# Tuning an antibody Fv against an anti-sigma factor antagonist

The target, an anti-sigma factor antagonist from an Omnitrophica bacterium: MWKKFELDTTSIKAGETPIQKVRISGYLDSSTFPQLQEHLNNLMKQGNLHYLLDLEDLDYISSAGLGVLMGILREVREKDGDLKIVNMSEKIERVFYLLGFSRLMKVYASEEEALESFQNPEKSEEEQPEDRF

The starting Fv: VH: EVQLQESGPSLVKPSQTLSLTCSVTGDSITLDLWSWIRKFPGNKLEYMGYIYGNGRTYYHPSLKSRISITRDTSKNQYYLQLNSVTTEDTATYYCASGDFSVWGAGTTVTVSS VL: DIVLTQSPATLSVTPGDSVSLSCRASQSVMERFHWYQQKSHESPRLLIKYATTRASGIPSRFSGSGSGTDFTLSINSVETEDFGMYFCQQLFDRLFTFGGGTKLEIK

Folding the sequences together gives this model.
């Protein structure tokens, strides 16, 4: 049984860069995506540019959810911000690949790595290395 | 436009190793999850396993002792090896993209002495 | 393990008929569920992804419905090119289990 859907937002910094960290609990499907989209839209209207989605407590995401996240990511990047995802379970990471989201953003090993990438954006997506291969 | 094509022998003797290649064009294999599937006589489909773009693999538990999936990013190919085959491994083998939208044409492998 | 049971095993119809194919999962797979068509000597063709979304290039006479455990593939006004095997697949866990198939054949 999945956790109850909840959003918990805290303001943090990566160096001097303000980051809105949003923990998403439970599930992202057609019944819950409007709440996430409205929440992130309100944060953007307040002038926030940088977002960290913490998925540690996320049990499920639908294909419609990927579409909403892709739209939000595109919108944030058009405003010269960025949105990053951390703390995916192995199950959610598999879905991330299956739904093609890996083609849009790097999978970070830790929250600390993701936070550092807000300070050094040019070394993230185009430098996905062929390590160990 | 993404295309996948299997290649390898059509006949393998029992106890030998089955080796197949999937050649991918129109996409980089580093960006997706890539699958092997087989169809037995009688129209039963079996998922065999996958390899991520970063080289990590998953194998169906029933095959774990005999299966290996690898890749060569410079050739944009990934590979299936199935050891110690028996006649029960006779099947048509397919490679497929991570969202299963693109499949190879399939290659039929008969295991017979 | 998740088991997918397709019914009926064989469905005999005349072109122009409308039909529904059933697939039942032994536990909820949410919408992590695909439908495929496979004609003789061809590879599987993805028809419906994530229970309800038609794959690129698939005619509108194909539609999918359901979530959780009970899924239906509907074909409105079957055409002669539609005869063949139909498979369901769950993508909820990494076993990616397929159903046993339904054969759609001409009456």
């Amino acid at each position: 049984m999945w956790k109850k859907f909840e959003l918990d937002t805290t303001s943090i910094k990566a160096g001097e860069t303000p980051i809105q960290k949003v923990r998403i609990s439970g599930y992202l499907d057609s019944s819950t995506f409007p709440q996430l989209q409205e929440h992130l839209n309100n944060l953007m209207k307040q002038g926030n540019l940088h977002y960290l989605l913490d998925l540690e407590d996320l049990d499920y995401i639908s294909s419609a959810g990927l579409g909403v996240l892709m739209g939000i990511l595109r919108e944030v990047r058009e405003k010269d911000g960025d949105l990053k995802i951390v703390n995916m379970s192995e199950k959610i990471e598999r879905v991330f690949y299956l739904l093609g989201f890996s083609r849009l953003m790097k999978v970070y090993a830790s929250e600390e790595e993701a936070l550092e990438s807000f300070q050094n954006p040019e070394k993230s997506e185009e430098e996905q290395p062929e390590d160990r291969f | 436009e993404v295309q996948l094509q299997e290649s390898g022998p059509s006949l393998v003797k029992p106890s030998q190793t089955l080796s197949l290649t999937c050649s991918v064009t129109g996409d980089s294999i580093t960006l997706d999850l890539w699958s092997w599937i087989r169809k037995f006589p009688g129209n039963k489909l079996e998922y065999m396993g996958y390899i991520y773009g970063n080289g990590r693999t998953y194998y169906h538990p029933s095959l774990k002792s005999r299966i290996s999936i690898t890749r060569d990013t410079s050739k944009n190919q990934y590979y299936l090896q199935l050891n110690s085959v028996t006649t029960e491994d006779t099947a048509t083998y397919y490679c497929a993209s991570g969202d299963f939208s693109v499949w190879g044409a399939g290659t039929t492998v008969t295991v017979s002495s | 393990d998740i088991v997918l049971t397709q019914s009926p095993a064989t469905l005999s119809v005349t072109p122009g008929d409308s039909v529904s194919l059933s697939c039942r999962a032994s536990q909820s797979v949410m919408e992590r569920f695909h439908w495929y068509q496979q004609k003789s000597h061809e590879s599987p063709r993805l028809l419906i992804k994530y229970a309800t979304t038609r794959a690129s290039g698939i005619p509108s006479r194909f539609s999918g419905s359901g979530s959780g455990t009970d899924f239906t593939l509907s074909i409105n006004s079957v055409e002669t090119e539609d005869f063949g095997m139909y498979f369901c697949q769950q993508l909820f866990d990494r076993l990616f289990t397929f159903g046993g198939g339904t054969k759609l054949e001409i009456k």

Numbering is sequential along each chain. Binder residues carry HC (heavy chain) or LC (light chain), and all others belong to the target. All structures and outcomes are computed, with no experimental confirmation.

The Fv sits on a helical surface where Tyr97 and Leu98 lie among charged residues. HC Tyr52 rests on Tyr97, LC Phe96 on Leu98, and HC Tyr50 and LC Arg94 on the target's Arg94. Salt bridges join HC Asp27 and HC Asp32 to Arg103, HC Arg56 to Glu93, and LC Arg94 to Glu90. HC Leu31 lies against Arg103 and makes a backbone hydrogen bond to Ser102.

## 1. HC G55H + LC M30L

This variant is predicted to bind more loosely than the starting Fv, our first template. Neither original residue holds a steady contact, and the variant cannot be placed reliably, so the contacts offer no explanation.

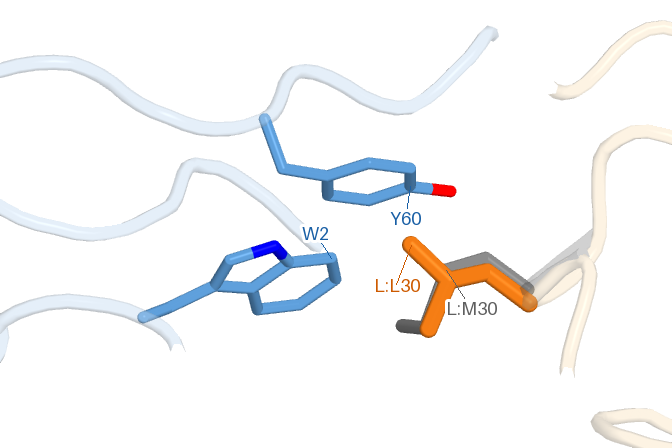
LC M30L overlaid on the template's pose, with the old side chain gray, the new one orange, and target Trp2 and Tyr60 blue. These views use one predicted model apiece and draw its polar contacts as dashes; the text follows the consensus of the predictions, so the two can differ.

## 2. HC Y50K + HC G53P + LC R94H

Predicted binding after these mutations is far weaker. They replace two residues that lean on target Arg94, one also pairing with Glu90, and put proline into CDR-H2. Lysine beside an arginine could be repulsive, but the pose is uncertain and the three effects cannot be separated.

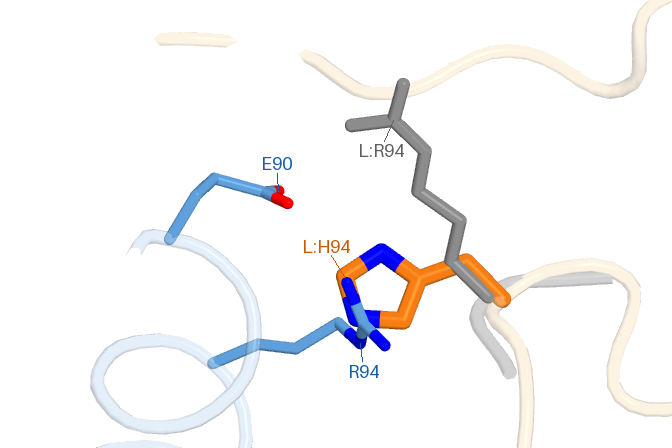
LC R94H overlaid on the template's pose, with target Glu90 and Arg94.

## 3. HC T30S + LC F92S

Relative to the template, this pair gives an about equivalent binder in the prediction. HC position 30 makes no steady contact, and LC position 92 only grazes target Arg94 with either side chain. Packing appears on Tyr97 and Leu98 but is lost on Arg103. The template stays.

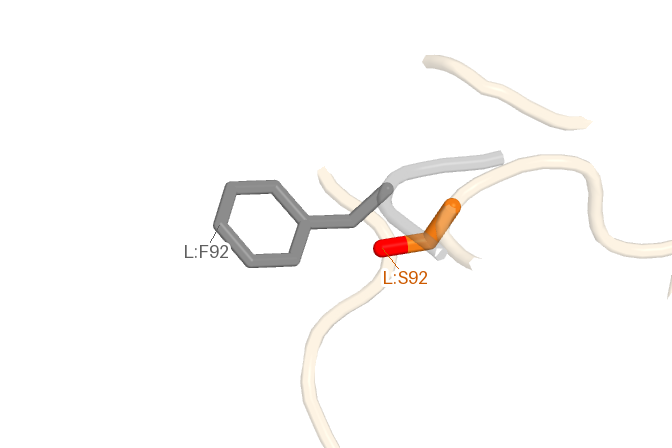
LC F92S, with no target residue near enough to draw.

## 4. HC G55L

Once HC G55L is made, the Fv is expected to grip far more loosely than the template. The glycine has no steady contact to lose, yet the variant finds no dependable pose. Since histidine here also accompanies a loss, CDR-H2 may need glycine's small size or backbone freedom.

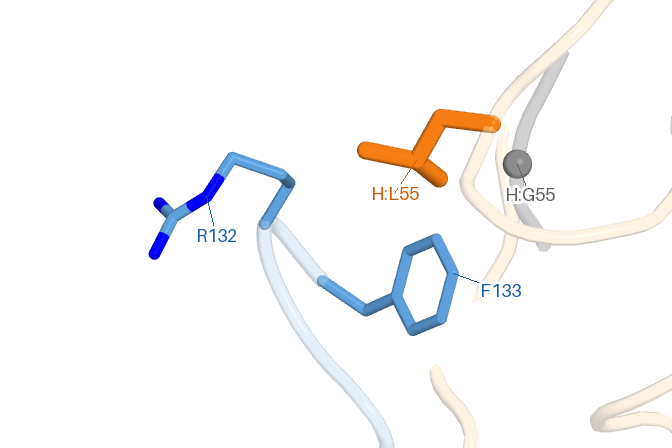
HC G55L overlaid on the template's pose, with target Arg132 and Phe133.

## 5. LC R32N

LC R32N is predicted to bind more tightly and becomes the template. In CDR-L1, an arginine brushing Val95 gives way to an asparagine brushing the loop residue Tyr60, while HC Leu33 gains packing on Tyr97. A shorter, neutral side chain may let the Fv settle better than a long, charged one with no evident partner.

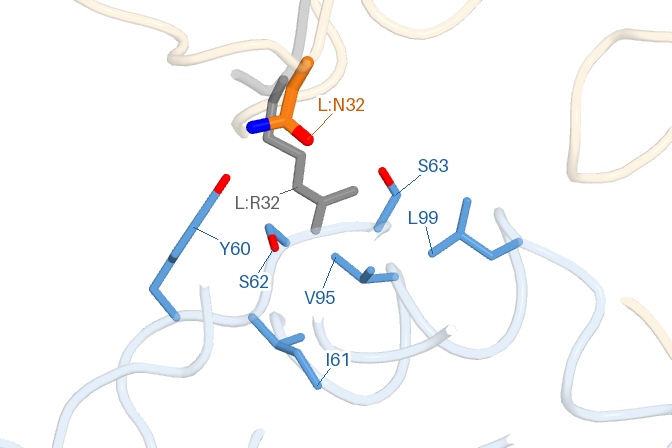
LC R32N among target Tyr60, Ser62, Ser63, Val95 and Leu99.

## 6. HC D99L + LC F96I

Computed binding after this pair is much weaker, with no trustworthy pose. HC Asp99, in CDR-H3, only skims Leu98, whereas LC Phe96, in CDR-L3, lies against both target Arg94 and Leu98. Isoleucine may be a poor substitute for that broad ring, though either mutation could be responsible.

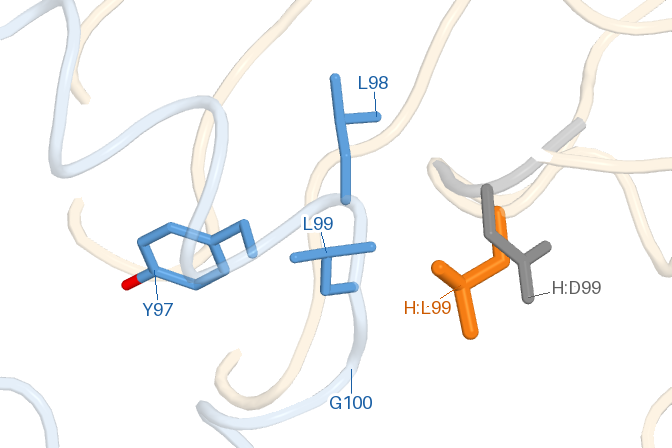
HC D99L beside target Tyr97, Leu98, Leu99 and Gly100.

## 7. HC D27Q + HC Y52Q

Compared with the template, these mutations make a far poorer predicted binder. One removes a charge paired with Arg103, and the other a ring resting on target Arg94 and Tyr97. Both losses could matter, but where the glutamines sit is unresolved.

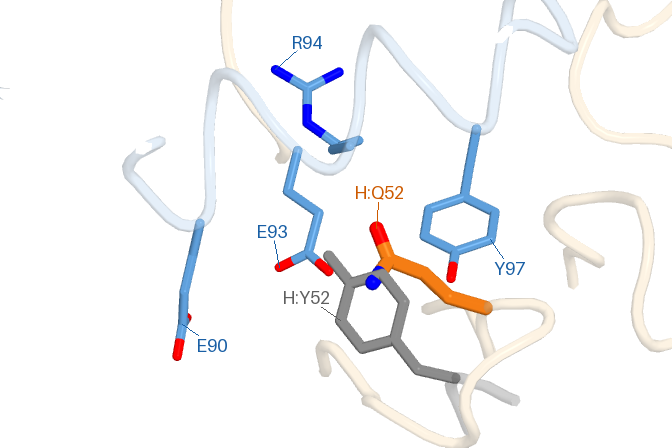
HC Y52Q facing target Glu90, Glu93, Arg94 and Tyr97.

## 8. HC D27E + LC F96E

With these mutations, the modelled grip is far looser than the template's. HC Glu27 keeps the bridge to Arg103. LC Glu96 adds one to target Arg94 but leaves Leu98, which HC Phe100 now contacts. Burying a carboxylate beside a leucine plausibly costs more than the ion pair and extra packing repay.

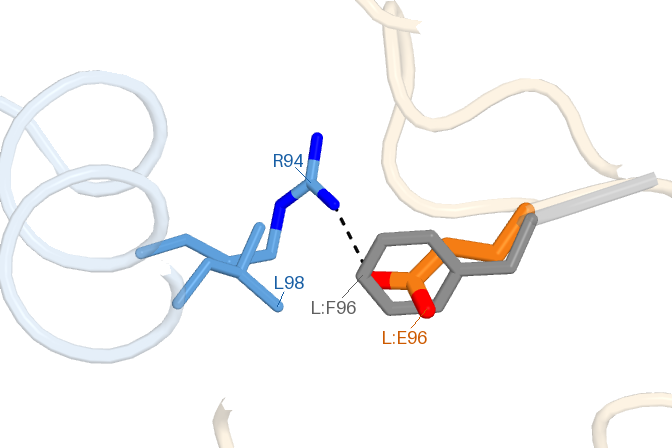
LC F96E with target Arg94 and Leu98.

## 9. HC S28D + HC Y52L

This variant is expected to bind more tightly, and both mutations carry forward. HC position 28 has no steady contact before or after. HC Leu52 keeps Tyr97 and trades target Arg94 for Glu93, while HC Asn54 gains a hydrogen bond to Glu93 and packing on Tyr97. CDR-H1 loses some packing, but the smaller leucine may seat CDR-H2 better. Its effect is not isolated, however.

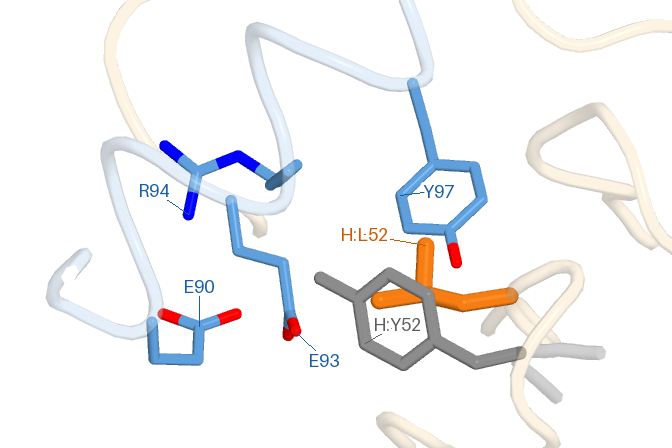
HC Y52L facing target Glu90, Glu93, Arg94 and Tyr97.

## 10. HC G53V + LC F96D

Binding after this pair is predicted to be weaker. HC Val53 presses on Tyr97, which the glycine hardly reaches, but HC Asn54 loses both its contacts and HC Leu52 leaves Glu93. LC Asp96 exchanges the ring's packing for a bridge to target Arg94. New HC contacts on Tyr97 and Leu98 apparently do not compensate.

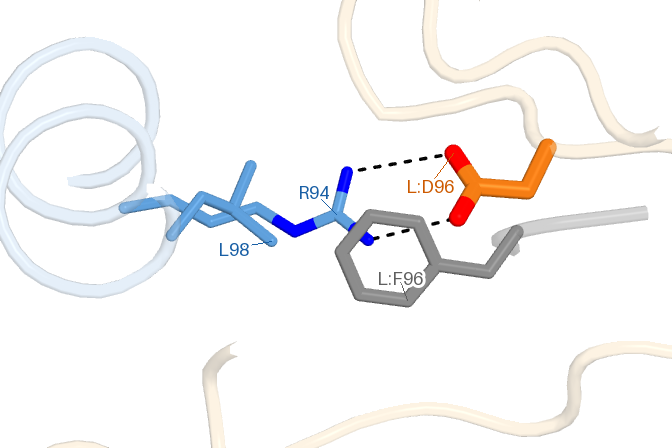
LC F96D with target Arg94 and Leu98.

## 11. LC E31D + LC Y50T

Against the template, this pair yields a poorer binder in the model. LC Glu31 hydrogen-bonds to Tyr60, and LC Tyr50, in CDR-L2, covers Ser63 and Leu99. Neither replacement holds a steady contact, probably because both are too short.

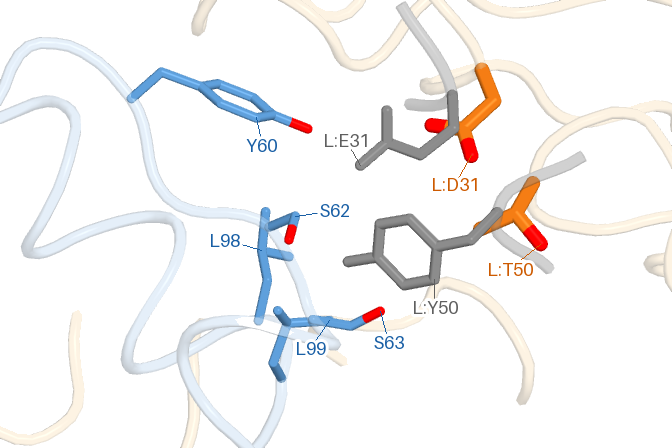
LC E31D + LC Y50T with target Tyr60, Ser62, Ser63, Leu98 and Leu99.

## 12. HC D32S + HC R56K + LC A51I

Once these three are made, the Fv is predicted to grip more tightly, and it becomes the template. HC Lys56 keeps the bridge to Glu93 and adds packing against it, and HC Leu33 regains Tyr97. HC Ser32 gives up a bridge to Arg103 for glancing contacts, while LC position 51 still has no steady partner. The added packing may outweigh the lost bridge, but no single mutation can take the credit.

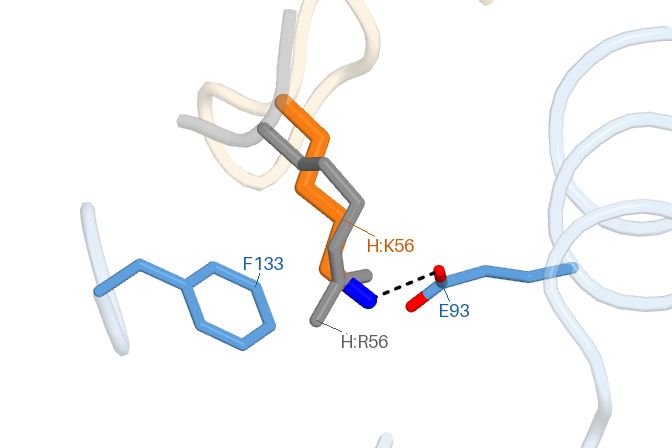
HC R56K with target Glu93 and Phe133.

## 13. HC K56N + LC R94P

This variant is modelled as on par with the template and is not carried forward. HC Asn56 holds Glu93 by a hydrogen bond instead of a salt bridge. LC Pro94 loses the bridge to Glu90 but still rests on target Arg94. These ion pairs may add little, as is common when water competes for the charges.

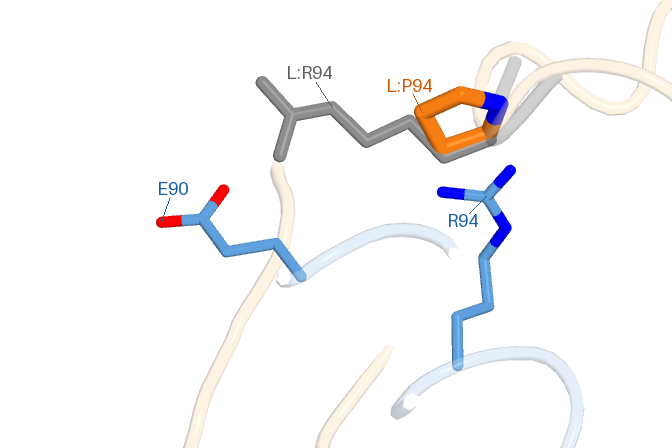
LC R94P with target Glu90 and Arg94.

## 14. HC L31S + HC N54E + HC K56R

Expected binding after these mutations is far weaker. HC Ser31 preserves the contacts with Ser102 and Arg103, and HC Arg56 keeps the bridge to Glu93 without lysine's packing. HC Glu54 loses asparagine's contacts and puts a negative charge close to Glu93. That repulsion is the likeliest cause, though it is not tested alone.

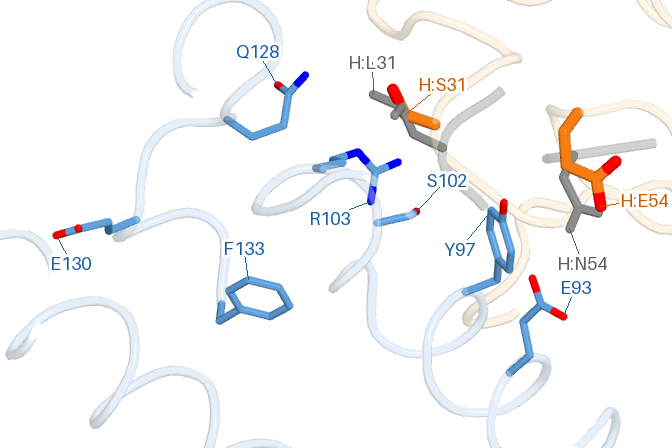
HC L31S + HC N54E with target Glu93, Tyr97, Ser102 and Arg103.

## 15. LC E31Y

With LC E31Y, the predicted grip is far looser than the template's. Glutamate hydrogen-bonds to Tyr60 and lies against Ser62, whereas tyrosine scarcely meets Tyr60. LC Asn32 and LC Phe92 also lose Tyr60, and LC Tyr50 loses Ser63, suggesting that the bulky ring unsettles the whole patch.

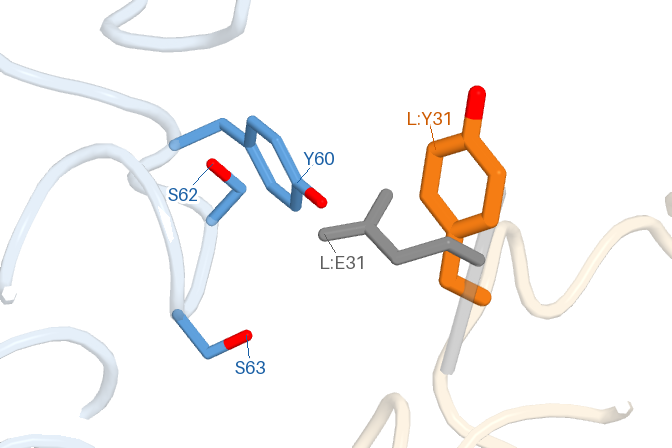
LC E31Y beside target Tyr60, Ser62 and Ser63.

## The resulting Fv

The best design is variant 12, predicted to bind far better than the start, with a confidently modelled interface. It carries HC S28D + HC D32S + HC Y52L + HC R56K + LC R32N + LC A51I.

Its sequence: VH: EVQLQESGPSLVKPSQTLSLTCSVTGDDITLSLWSWIRKFPGNKLEYMGYILGNGKTYYHPSLKSRISITRDTSKNQYYLQLNSVTTEDTATYYCASGDFSVWGAGTTVTVSS VL: DIVLTQSPATLSVTPGDSVSLSCRASQSVMENFHWYQQKSHESPRLLIKYITTRASGIPSRFSGSGSGTDFTLSINSVETEDFGMYFCQQLFDRLFTFGGGTKLEIK

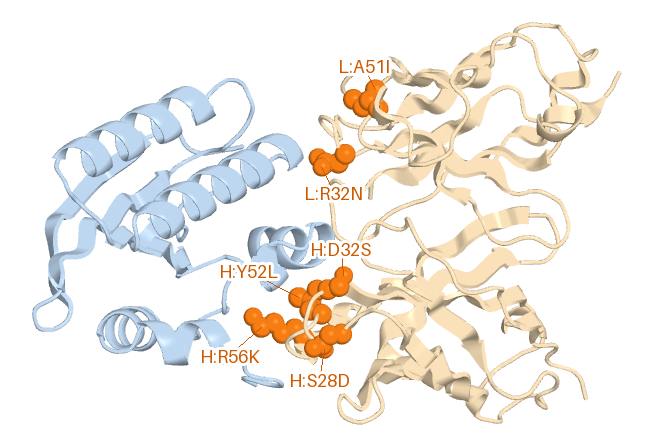
The final complex, with the target pale blue, the binder pale orange and the mutated side chains as orange spheres.

## What this target wants

On the helical face, the predictions favor nonpolar packing: HC Leu33 on Tyr97 and Leu98, HC Leu52 on Glu93 and Tyr97, and the rings of HC Tyr50 and LC Phe96 on target Arg94. Around this core they favor an acid at HC 27 for Arg103, the HC 31 backbone bond to Ser102, and a neutral amide at HC 54 with lysine or asparagine at HC 56 for Glu93. The salt bridges from HC 32, HC 56 and LC 94 appear dispensable in the combinations tried.

Around Tyr60, they favor hydrogen bonds from LC Glu31 and a compact LC Asn32. LC Met30 and LC Phe92 cover Trp2 and Tyr60, and LC Tyr50 reaches Ser63 and Leu99.

Single mutations argue against bulk at HC 55, tyrosine at LC 31 and arginine at LC 32. Less directly, combined mutations argue against an acid at HC 54, shorter side chains at LC 31 and LC 50, and giving up the ring at LC 96, even for a new salt bridge.